Changing an antibody at the surface of elongation factor Ts

The surface this antibody covers combines exposed phenylalanines with charged and polar side chains, set on helices and neighbouring loops. The target is elongation factor Ts from Candidatus Giovannonibacteria, and the binder is an Fv made of a VH and a VL domain.

Target sequence: MADLSKELIQELRAKTGVSVMAIKKALDKTGGDTKKALEFLKDEASIVAAKKSDRETKAGIIQSYIHSGRIGVLVKLRCETDFVAKNEEFQTLAREIAMQIASSEAEDVRSLMNEQYIRNPSLSVSQYLKEAIGKFGENIEIAAFQKLEL

Starting design: VH: QVQLVQSGAEVKKPGSSVKVSCKASGGTFSDLIISWVRQAPGQGLEWMGGILPRLGITNYAQKFQGRVTITADESTSTAYMELSSLRSEDTAVYYCARLIDYDEGTSSSSPLALDIWGQGTTVTVSS VL: QSALTQPASVSASPGQSITISCTGTSSNIGAYDSVSWYQQHPGKAPKLLIFDVSRRLSGVSHRFSGSKSGNTASLTISGLQAEDEADYYCASSDEDEGGVFGTGTKVTVL

The two are predicted to dock like this:
């Protein structure tokens, strides 16, 4: 019981990056079913994202990604506070989005948001962003990007 | 409506550690960014770091990196700051404070827009 | 030291106006619109007055106003009153340190 529960918590934390408390709640609500727990966490992230959607995003970072010297991406990822903006996990989020853009044919943010997220094809980019909003508890938006190709 | 109440004064010897608590009431604890700021006697304010309890996301001032650990316990709505390898110059009042976050059109990007403060905890380091 | 520079003290008579400067660099005040100002009376926790350069916290007197130009922020206290006698600190986001406070200014009401 305890060892199996700990193992499941560690697995879900590795996949989602959410708190142990949130994972325990999801497992409790779903009777230990990992797949249903992931769906529960996805739904909770969407609820948090909806609550935060009108909040101003005055902070953020501009992140770059260069692929083989042939593709260059700049992305402006906004959040509410400089505290979150300077955090390594937020900067990793911005890099993941830049890498998605590098592999994408999207020409604007709206098109990008509808794409399947390459690292986790069960999510759209939009849902991936909603999960980040749920994780940080701040509104987050992809404000703009630029892409150059040789 | 958010209130922050800190643990009591501490007297410590050099080389030891201190752990100060900051209990929040009101608001949603997982959404409070809690910063720690200290003030040595007769000196100014110094930001040490902060935490977003939702995921234990922390940022530390470079001066304190490696000596400070900031944690949070969502079940008790309490944040903690632990400072190790204490020296006499660590004698100070230690404050917790939340980053401003109020409903209805007001937000701040500043990590030092701290609107609600704890009462302070005096830590004295003497041999 | 990465502290923002403030004058050590400023004094004026009741009813006068004072301005406290807060000088940083292009890595803090120059790069961010995030300046905060605090009032601290002896033995008490700091009280936030102004955030985001010029936004007054609810309940703070309109006698307090904030601004910045380049790398320097300013707090102006108009109509100086006895209870304004306190220490004042600025603070800003910083590219390298996350956040930095100013050196503090003691305001004396004559």
């Amino acid at each position: 019981m305890a060892d199996l529960s700990k193992e499941l918590i560690q697995e879900l934390r590795a996949k989602t990056g959410v708190s142990v408390m949130a994972i325990k709640k999801a497992l409790d609500k779903t009777g230990g079913d990992t797949k249903k727990a992931l769906e529960f966490l996805k739904d909770e992230a969407s609820i948090v994202a909806a609550k935060k959607s009108d909040r101003e995003t005055k902070a953020g970072i501009i992140q770059s990604y260069i692929h083989s010297g042939r593709i260059g991406v700049l992305v402006k990822l906004r959040c509410e506070t400089d505290f979150v903006a300077k955090n390594e996990e937020f900067q990793t989020l911005a890099r993941e989005i830049a890498m998605q853009i590098a592999s994408s044919e999207a020409e604007d943010v709206r098109s990008l948001m509808n794409e399947q997220y390459i690292r986790n094809p069960s999510l759209s980019v939009s849902q991936y962003l909603k999960e980040a909003i749920g994780k940080f508890g701040e509104n987050i938006e992809i404000a703009a990007f630029q892409k150059l190709e040789l | 409506q958010v209130q922050l109440v800190q643990s009591g004064a501490e007297v410590k010897k050099p080389g030891s550690s201190v752990k100060v608590s900051c209990k929040a009431s009101g608001g949603t604890f997982s959404d409070l960014i809690i910063s720690w700021v200290r003030q040595a006697p007769g000196q100014g304010l110094e930001w040490m770091g902060g935490i977003l309890p939702r995921l234990g996301i922390t940022n530390y001032a470079q001066k304190f990196q490696g000596r400070v650990t900031i944690t949070a316990d969502e079940s008790t709505s309490t944040a903690y700051m632990e400072l190790s390898s204490l020296r006499s110059e660590d004698t100070a009042v230690y404050y917790c404070a939340r980053l401003i976050d109020y409903d209805e059109g007001t937000s701040s990007s500043s990590p030092l827009a701290l609107d609600i403060w704890g009462q302070g905890t005096t830590v004295t380091v003497s041999s | 030291q990465s502290a923002l520079t403030q004058p050590a003290s400023v004094s004026a008579s009741p009813g006068q106006s004072i301005t406290i400067s807060c000088t940083g660099t292009s890595s803090n005040i120059g790069a961010y619109d995030s300046v905060s100002w605090y009032q601290q009376h002896p033995g008490k926790a700091p009280k936030l007055l102004i955030f985001d350069v010029s936004r007054r916290l609810s309940g703070v007197s309109h006698r307090f106003s904030g601004s910045k130009s380049g790398n320097t922020a300013s707090l102006t206290i108009s109509g100086l009153q006895a209870e304004d006698e306190a220490d004042y600190y600025c603070a800003s986001s910083d590219e390298d340190e996350g956040g930095v406070f100013g050196t503090g200014t003691k305001v004396t009401v004559l």

Nothing here is measured: every structure and outcome comes from computer prediction. Binder residues are marked VH or VL and numbered sequentially along each chain, while unmarked residues belong to the target. Each mutant is made from, and compared with, the current lead, which at first is the starting design.

VH Thr58, in CDR-H2, brushes Phe83 and Asn87. How would you characterise the predicted impact of VH Thr58 to Leu on the bound state?

Result: it is destabilised. No reliable pose emerges, so any reason is tentative, but leucine may be too bulky here.

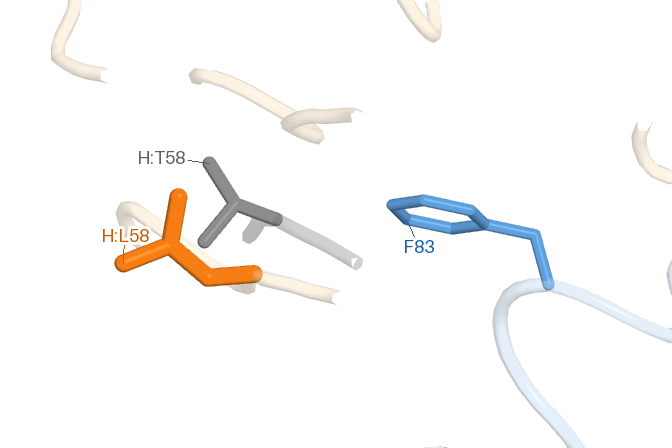
VH Thr58 to Leu beside Phe83, with the old side chain gray, the new one orange and target residues blue. Only one of the repeated predictions is pictured each time, with dashes for its possible hydrogen bonds; only those that persist from model to model count as bonds in the text.

VH Ser30, in CDR-H1, makes no lasting contact with the target. Does VH Ser30 to Arg impair predicted binding?

Result: no, it is left intact. Arginine finds no partner either, which probably explains the indifference.

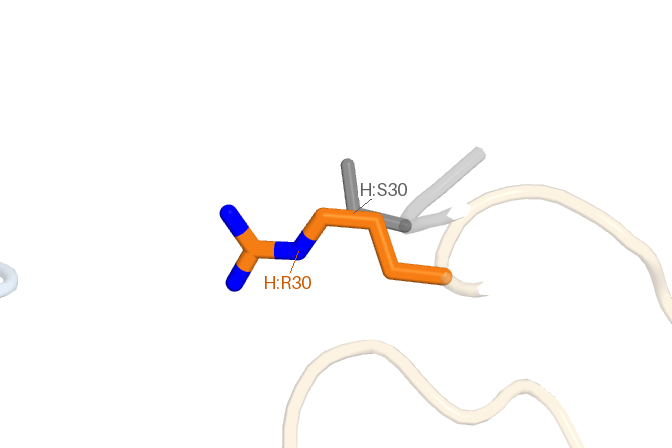
VH Ser30 to Arg, with no target residue near enough to draw.

VH Arg54, in CDR-H2, rests against Lys135 and Gly137. What is the predicted binding verdict on VH Arg54 to Leu?

Result: unfavorable, with weaker binding expected. The complex has no dependable pose. This exposed edge may suit a long, polar side chain better than a greasy one.

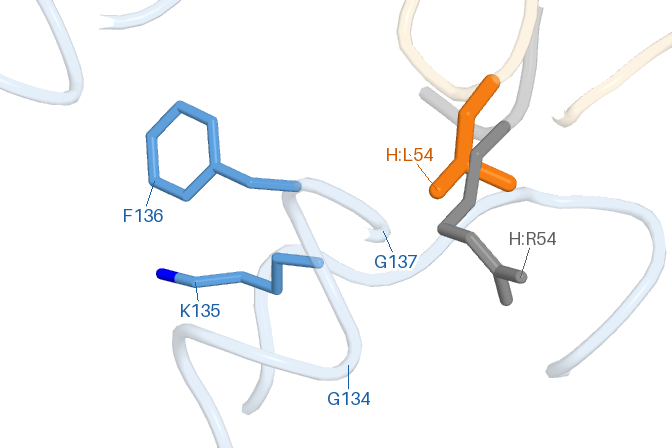
VH Arg54 to Leu beside Gly134, Lys135, Phe136 and Gly137.

Next door, VH Leu55 lies against Val18, Ser19 and Lys135. Does VH Leu55 to Glu send predicted binding up, down or leave it flat?

Result: up, and this mutant becomes the current lead. Glutamate keeps the Lys135 contact and hydrogen bonds to Ser19's side chain and backbone, while VH Asn59 gains a hydrogen bond to Asn87. Removing leucine from a fairly polar spot may matter as much as any new bond.

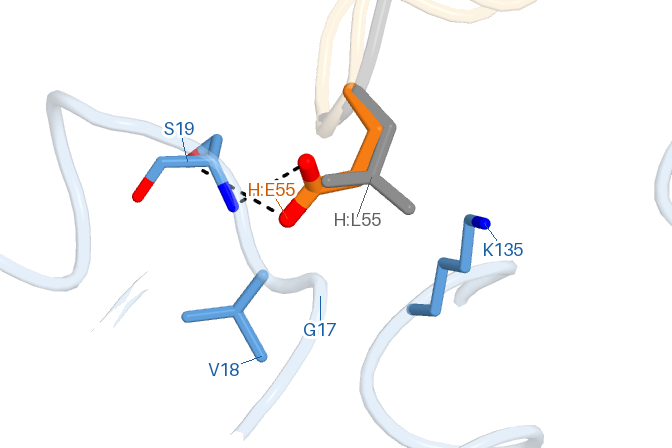
VH Leu55 to Glu beside Gly17, Val18, Ser19 and Lys135.

VH Asp101, in CDR-H3, pairs with Arg55 in the starting design but has no steady partner in the current lead. True or false: VH Asp101 to Asn boosts predicted affinity.

Result: false, it stays level. Asparagine is equally unengaged, so the charge seems dispensable. VH Glu55 loses its hydrogen bond to Ser19's side chain without evident cost.

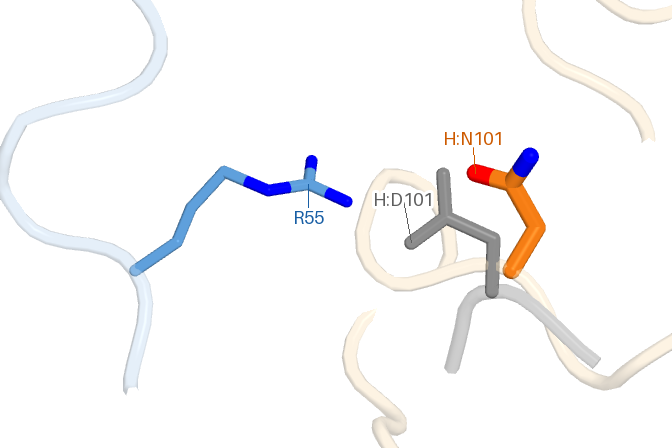
VH Asp101 to Asn near Arg55.

VH Leu52, in CDR-H2, leans on Phe136. What does VH Leu52 to Lys do to the modelled bound state?

Result: it is stabilised, and the change is carried forward. Lysine lies along Phe83 and Val84 and forms a salt bridge with Glu138, while VH Glu55 moves from Ser19 toward Phe136 and Gly137. A hydrocarbon stem with a charged tip plausibly suits this nonpolar patch with its acidic neighbour.

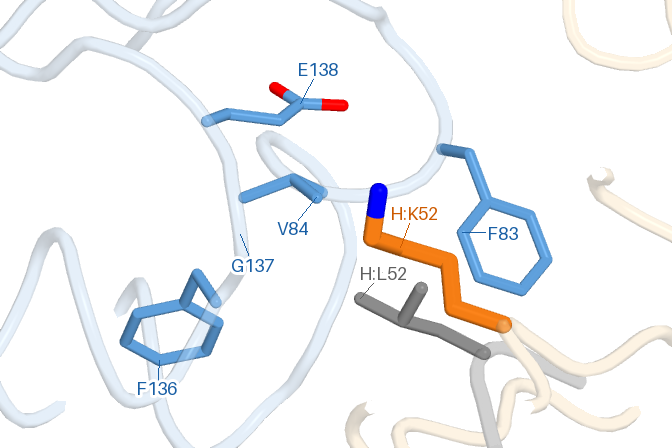
VH Leu52 to Lys among Phe83, Val84, Phe136, Gly137 and Glu138.

VH Ile51, in CDR-H2, grazes Phe83, and VH Gly105, in CDR-H3, grazes Arg55 and Glu56. Do VH Ile51 to Gln and VH Gly105 to Glu together impair predicted binding?

Result: no, it holds. The glutamine stays marginal and the glutamate finds no steady partner. VH Tyr102 gains contact with Arg55 and Glu80, but the lead is unchanged.

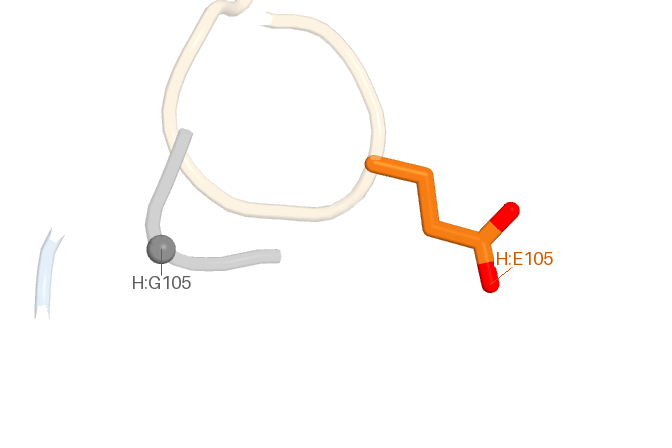
VH Gly105 to Glu, with the old binder laid onto the new pose and no target residue near enough to draw.

VH Ser109, in CDR-H3, shares a backbone-to-backbone hydrogen bond with Asp82. What is the predicted verdict on VH Ser109 to Glu?

Result: indifferent, with no real change. That bond disappears, but glutamate settles against Lys58 and VH Pro111 against Asp82, perhaps an even trade.

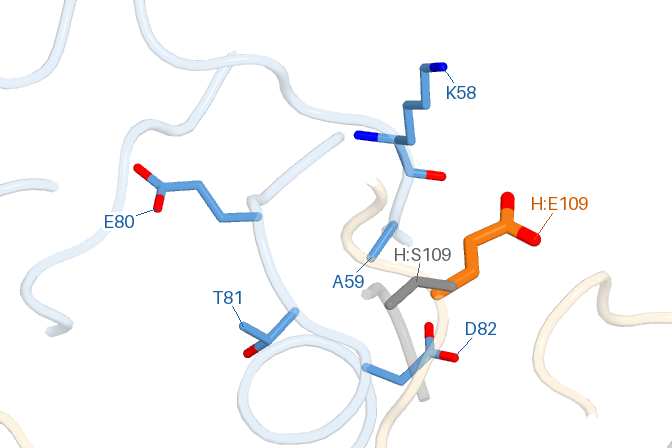
VH Ser109 to Glu near Lys58, Ala59, Glu80, Thr81 and Asp82.

VH Ile33, in CDR-H1, sits against Phe83, and VL Asp94, in CDR-L3, only skims Lys86. Up, down or flat: where does predicted binding go with VH Ile33 to Val plus VL Asp94 to Gln?

Result: flat. The smaller valine still reaches Phe83. The glutamine hydrogen bonds to Lys86 through its backbone, which needs no particular side chain.

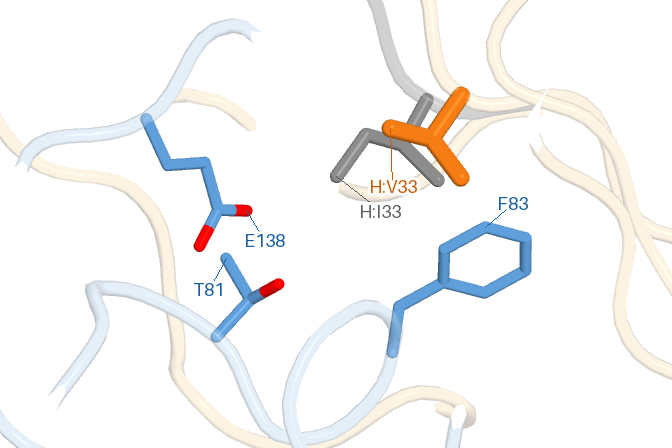
VH Ile33 to Val near Thr81, Phe83 and Glu138.

VL Tyr32, in CDR-L1, rests on Asp82, and VL Ser93, in CDR-L3, hydrogen bonds to it. True or false: VL Tyr32 to Phe with VL Ser93 to Asp raises predicted affinity.

Result: false, it stays level. The phenylalanine has only faint contact with Asp82. The new aspartate forms a salt bridge with Lys86 but sits near the like charge of Asp82, so gains and losses may cancel.

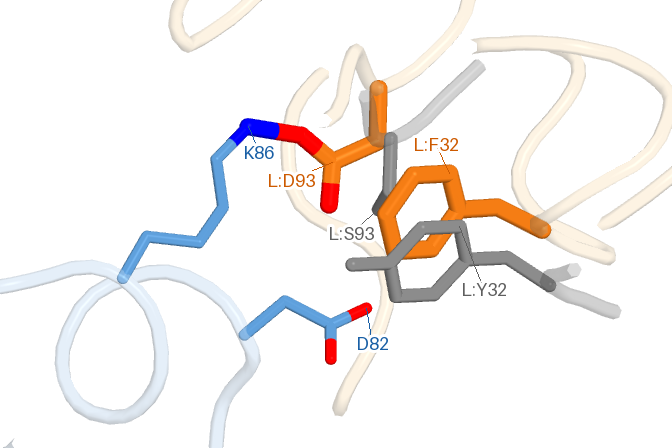
VL Ser93 to Asp and VL Tyr32 to Phe beside Asp82 and Lys86.

VH Gly50, at the start of CDR-H2, lightly contacts Phe83. How does VH Gly50 to Asp affect the modelled bound state?

Result: it is greatly destabilised, and no convincing pose is found. Aspartate probably forces both bulk and charge into a tight space beside the aromatic ring.

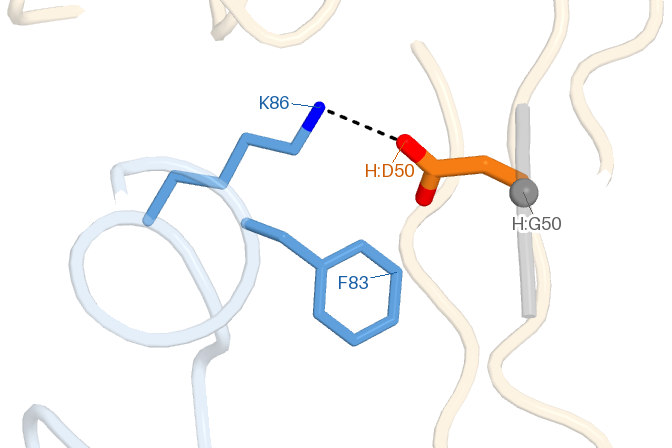
VH Gly50 to Asp near Phe83 and Lys86.

VH Ile57, in CDR-H2, nestles against Asn87 and Phe136. Does VH Ile57 to Pro impair predicted binding?

Result: yes. Proline only brushes those residues and Phe83. VH Lys52 leaves Phe83 and VH Glu55 leaves Phe136 and Gly137, suggesting that proline reshapes the loop. New hydrogen bonds from VH Lys52 to the target backbone do not make up for it.

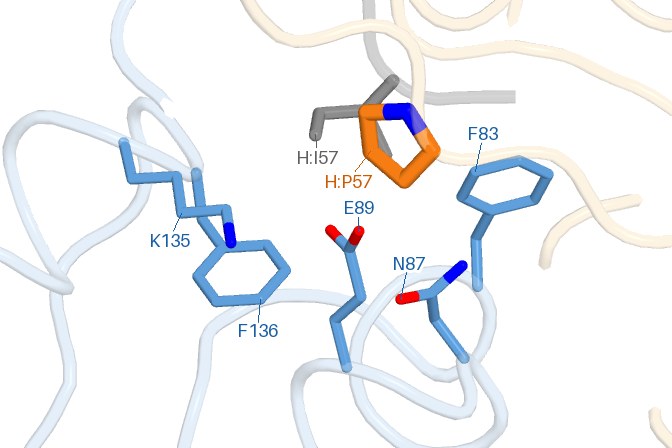
VH Ile57 to Pro near Phe83, Asn87, Glu89, Lys135 and Phe136.

Return to VH Ile33, which lies against Phe83. What is the predicted verdict on VH Ile33 to Asn?

Result: indifferent. Asparagine keeps the contact, so this position appears to accept modest side chains, polar or not. The salt bridge from VH Lys52 to Glu138 goes without clear penalty.

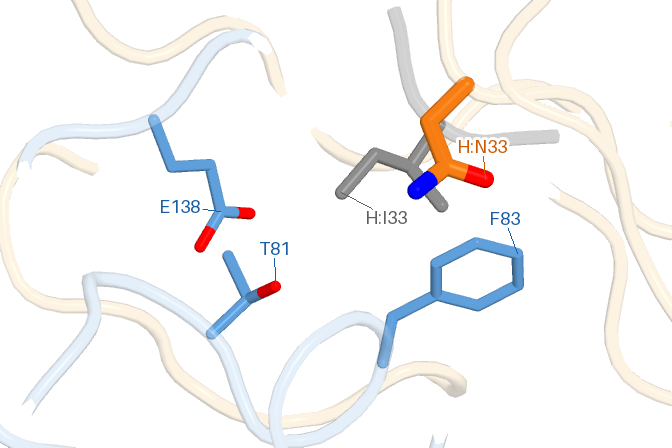
VH Ile33 to Asn near Thr81, Phe83 and Glu138.

VH Pro111, in CDR-H3, just reaches Asp82 and Phe83, and VL Asp96, in CDR-L3, just reaches Lys86. Is predicted binding up, down or flat after VH Pro111 to Ile and VL Asp96 to Gln?

Result: up, and both changes enter the current lead. Isoleucine fits against Asp82 and Phe83, the glutamine remains peripheral, and VH Tyr102 meets Arg55. The VH Lys52 salt bridge and the VH Asn59 hydrogen bond to Asn87's side chain are lost. Fuller packing is a plausible reason for the gain, but neither change is tested alone.

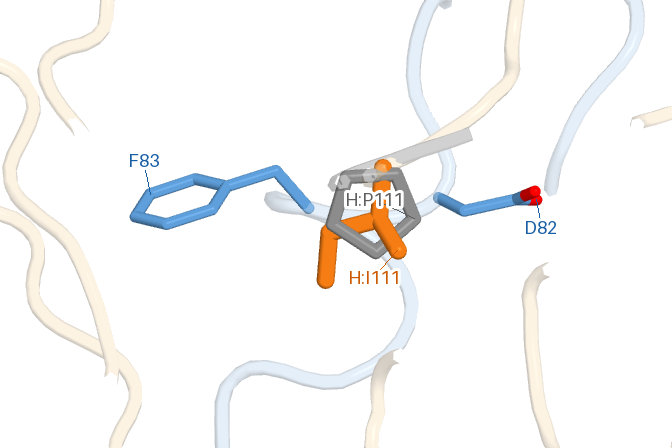
VH Pro111 to Ile beside Asp82 and Phe83.

VH Glu55 now lies along Lys135, Phe136 and Gly137, and the backbone of VL Glu95, in CDR-L3, hydrogen bonds to Lys86. True or false: VH Glu55 to Gly with VL Glu95 to Asp boosts predicted affinity.

Result: false, it stays level. The backbone bond survives. Glycine makes little contact, but VH Arg54 meets Lys135 and VH Lys52 shifts from Phe83 and Val84 to Phe136 and Glu138, possibly compensating.

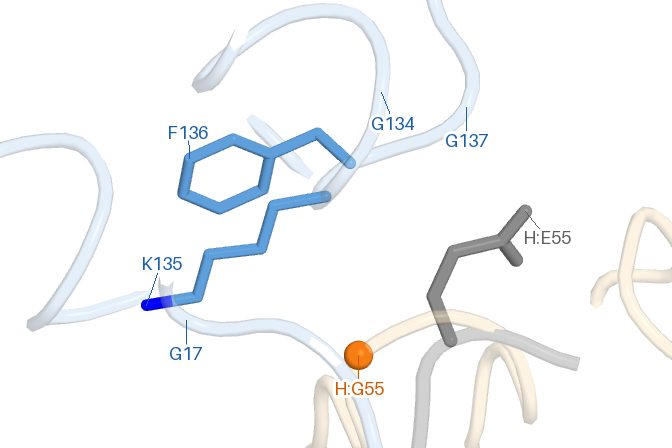
VH Glu55 to Gly near Gly17, Gly134, Lys135, Phe136 and Gly137.

VL Ser93 sits against Asp82 and hydrogen bonds to it. How would you describe the modelled bound state after VL Ser93 to Lys?

Result: it is destabilised, even though lysine forms a salt bridge with Asp82. VL Tyr32 loses Asp82 and VL Glu95 loses its bond to Lys86. Since the shorter aspartate is tolerated in a double mutant, lysine's length, or its charge near Lys86, may be the trouble.

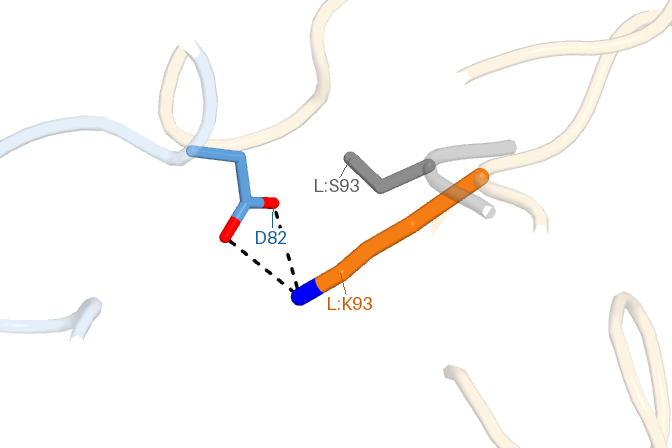
VL Ser93 to Lys beside Asp82.

Consider again VH Glu55, resting on Lys135, Phe136 and Gly137. Does VH Glu55 to Gly on its own impair predicted binding?

Result: no, it is left intact. VH Lys52 and VH Arg54 rearrange as in the double mutant. With VH Lys52 present, the glutamate seems unnecessary, which fits the idea that its earlier benefit lay partly in replacing leucine.

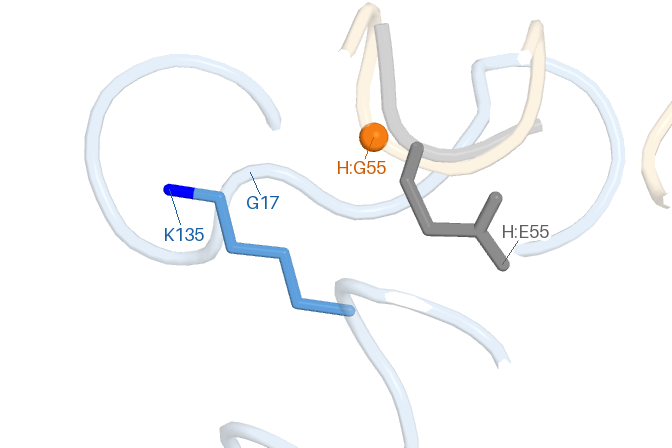
VH Glu55 to Gly near Gly17 and Lys135, with the old binder laid onto the new pose.

The best design overall carries VH Leu52 to Lys, VH Leu55 to Glu, VH Pro111 to Ile and VL Asp96 to Gln. It is predicted to bind far better than the starting design, though confidence in its interface is only moderate.

Final design: VH: QVQLVQSGAEVKKPGSSVKVSCKASGGTFSDLIISWVRQAPGQGLEWMGGIKPREGITNYAQKFQGRVTITADESTSTAYMELSSLRSEDTAVYYCARLIDYDEGTSSSSILALDIWGQGTTVTVSS VL: QSALTQPASVSASPGQSITISCTGTSSNIGAYDSVSWYQQHPGKAPKLLIFDVSRRLSGVSHRFSGSKSGNTASLTISGLQAEDEADYYCASSDEQEGGVFGTGTKVTVL

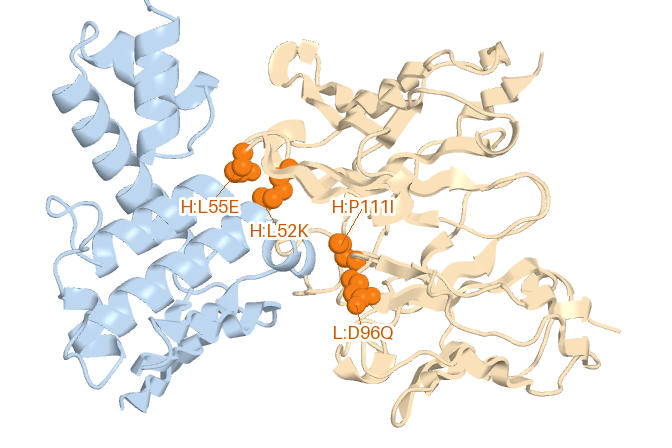
The whole final complex, with the target pale blue, the binder pale orange and side chains that differ from the start as orange spheres.

What does this target want? The predictions favor close packing around Phe83 and Asp82, supplied by lysine at VH 52, a modest side chain at VH 33 and, probably, isoleucine at VH 111. Along Lys135 to Gly137 and at Asn87, they favor keeping VH Arg54, VH Ile57 and VH Thr58, with glutamate or glycine at VH 55. VH Asn59 hydrogen bonds to the target backbone, while VL Tyr32, a short polar residue at VL 93 and the CDR-L3 backbone hold Asp82 and Lys86.

The predictions disfavor aspartate in place of VH Gly50 most strongly, and also leucine at VH 54, 55 or 58, proline at VH 57 and lysine at VL 93. Charge changes at unengaged positions do little, and a new salt bridge is no guarantee of better modelled binding when it disturbs the contacts around it.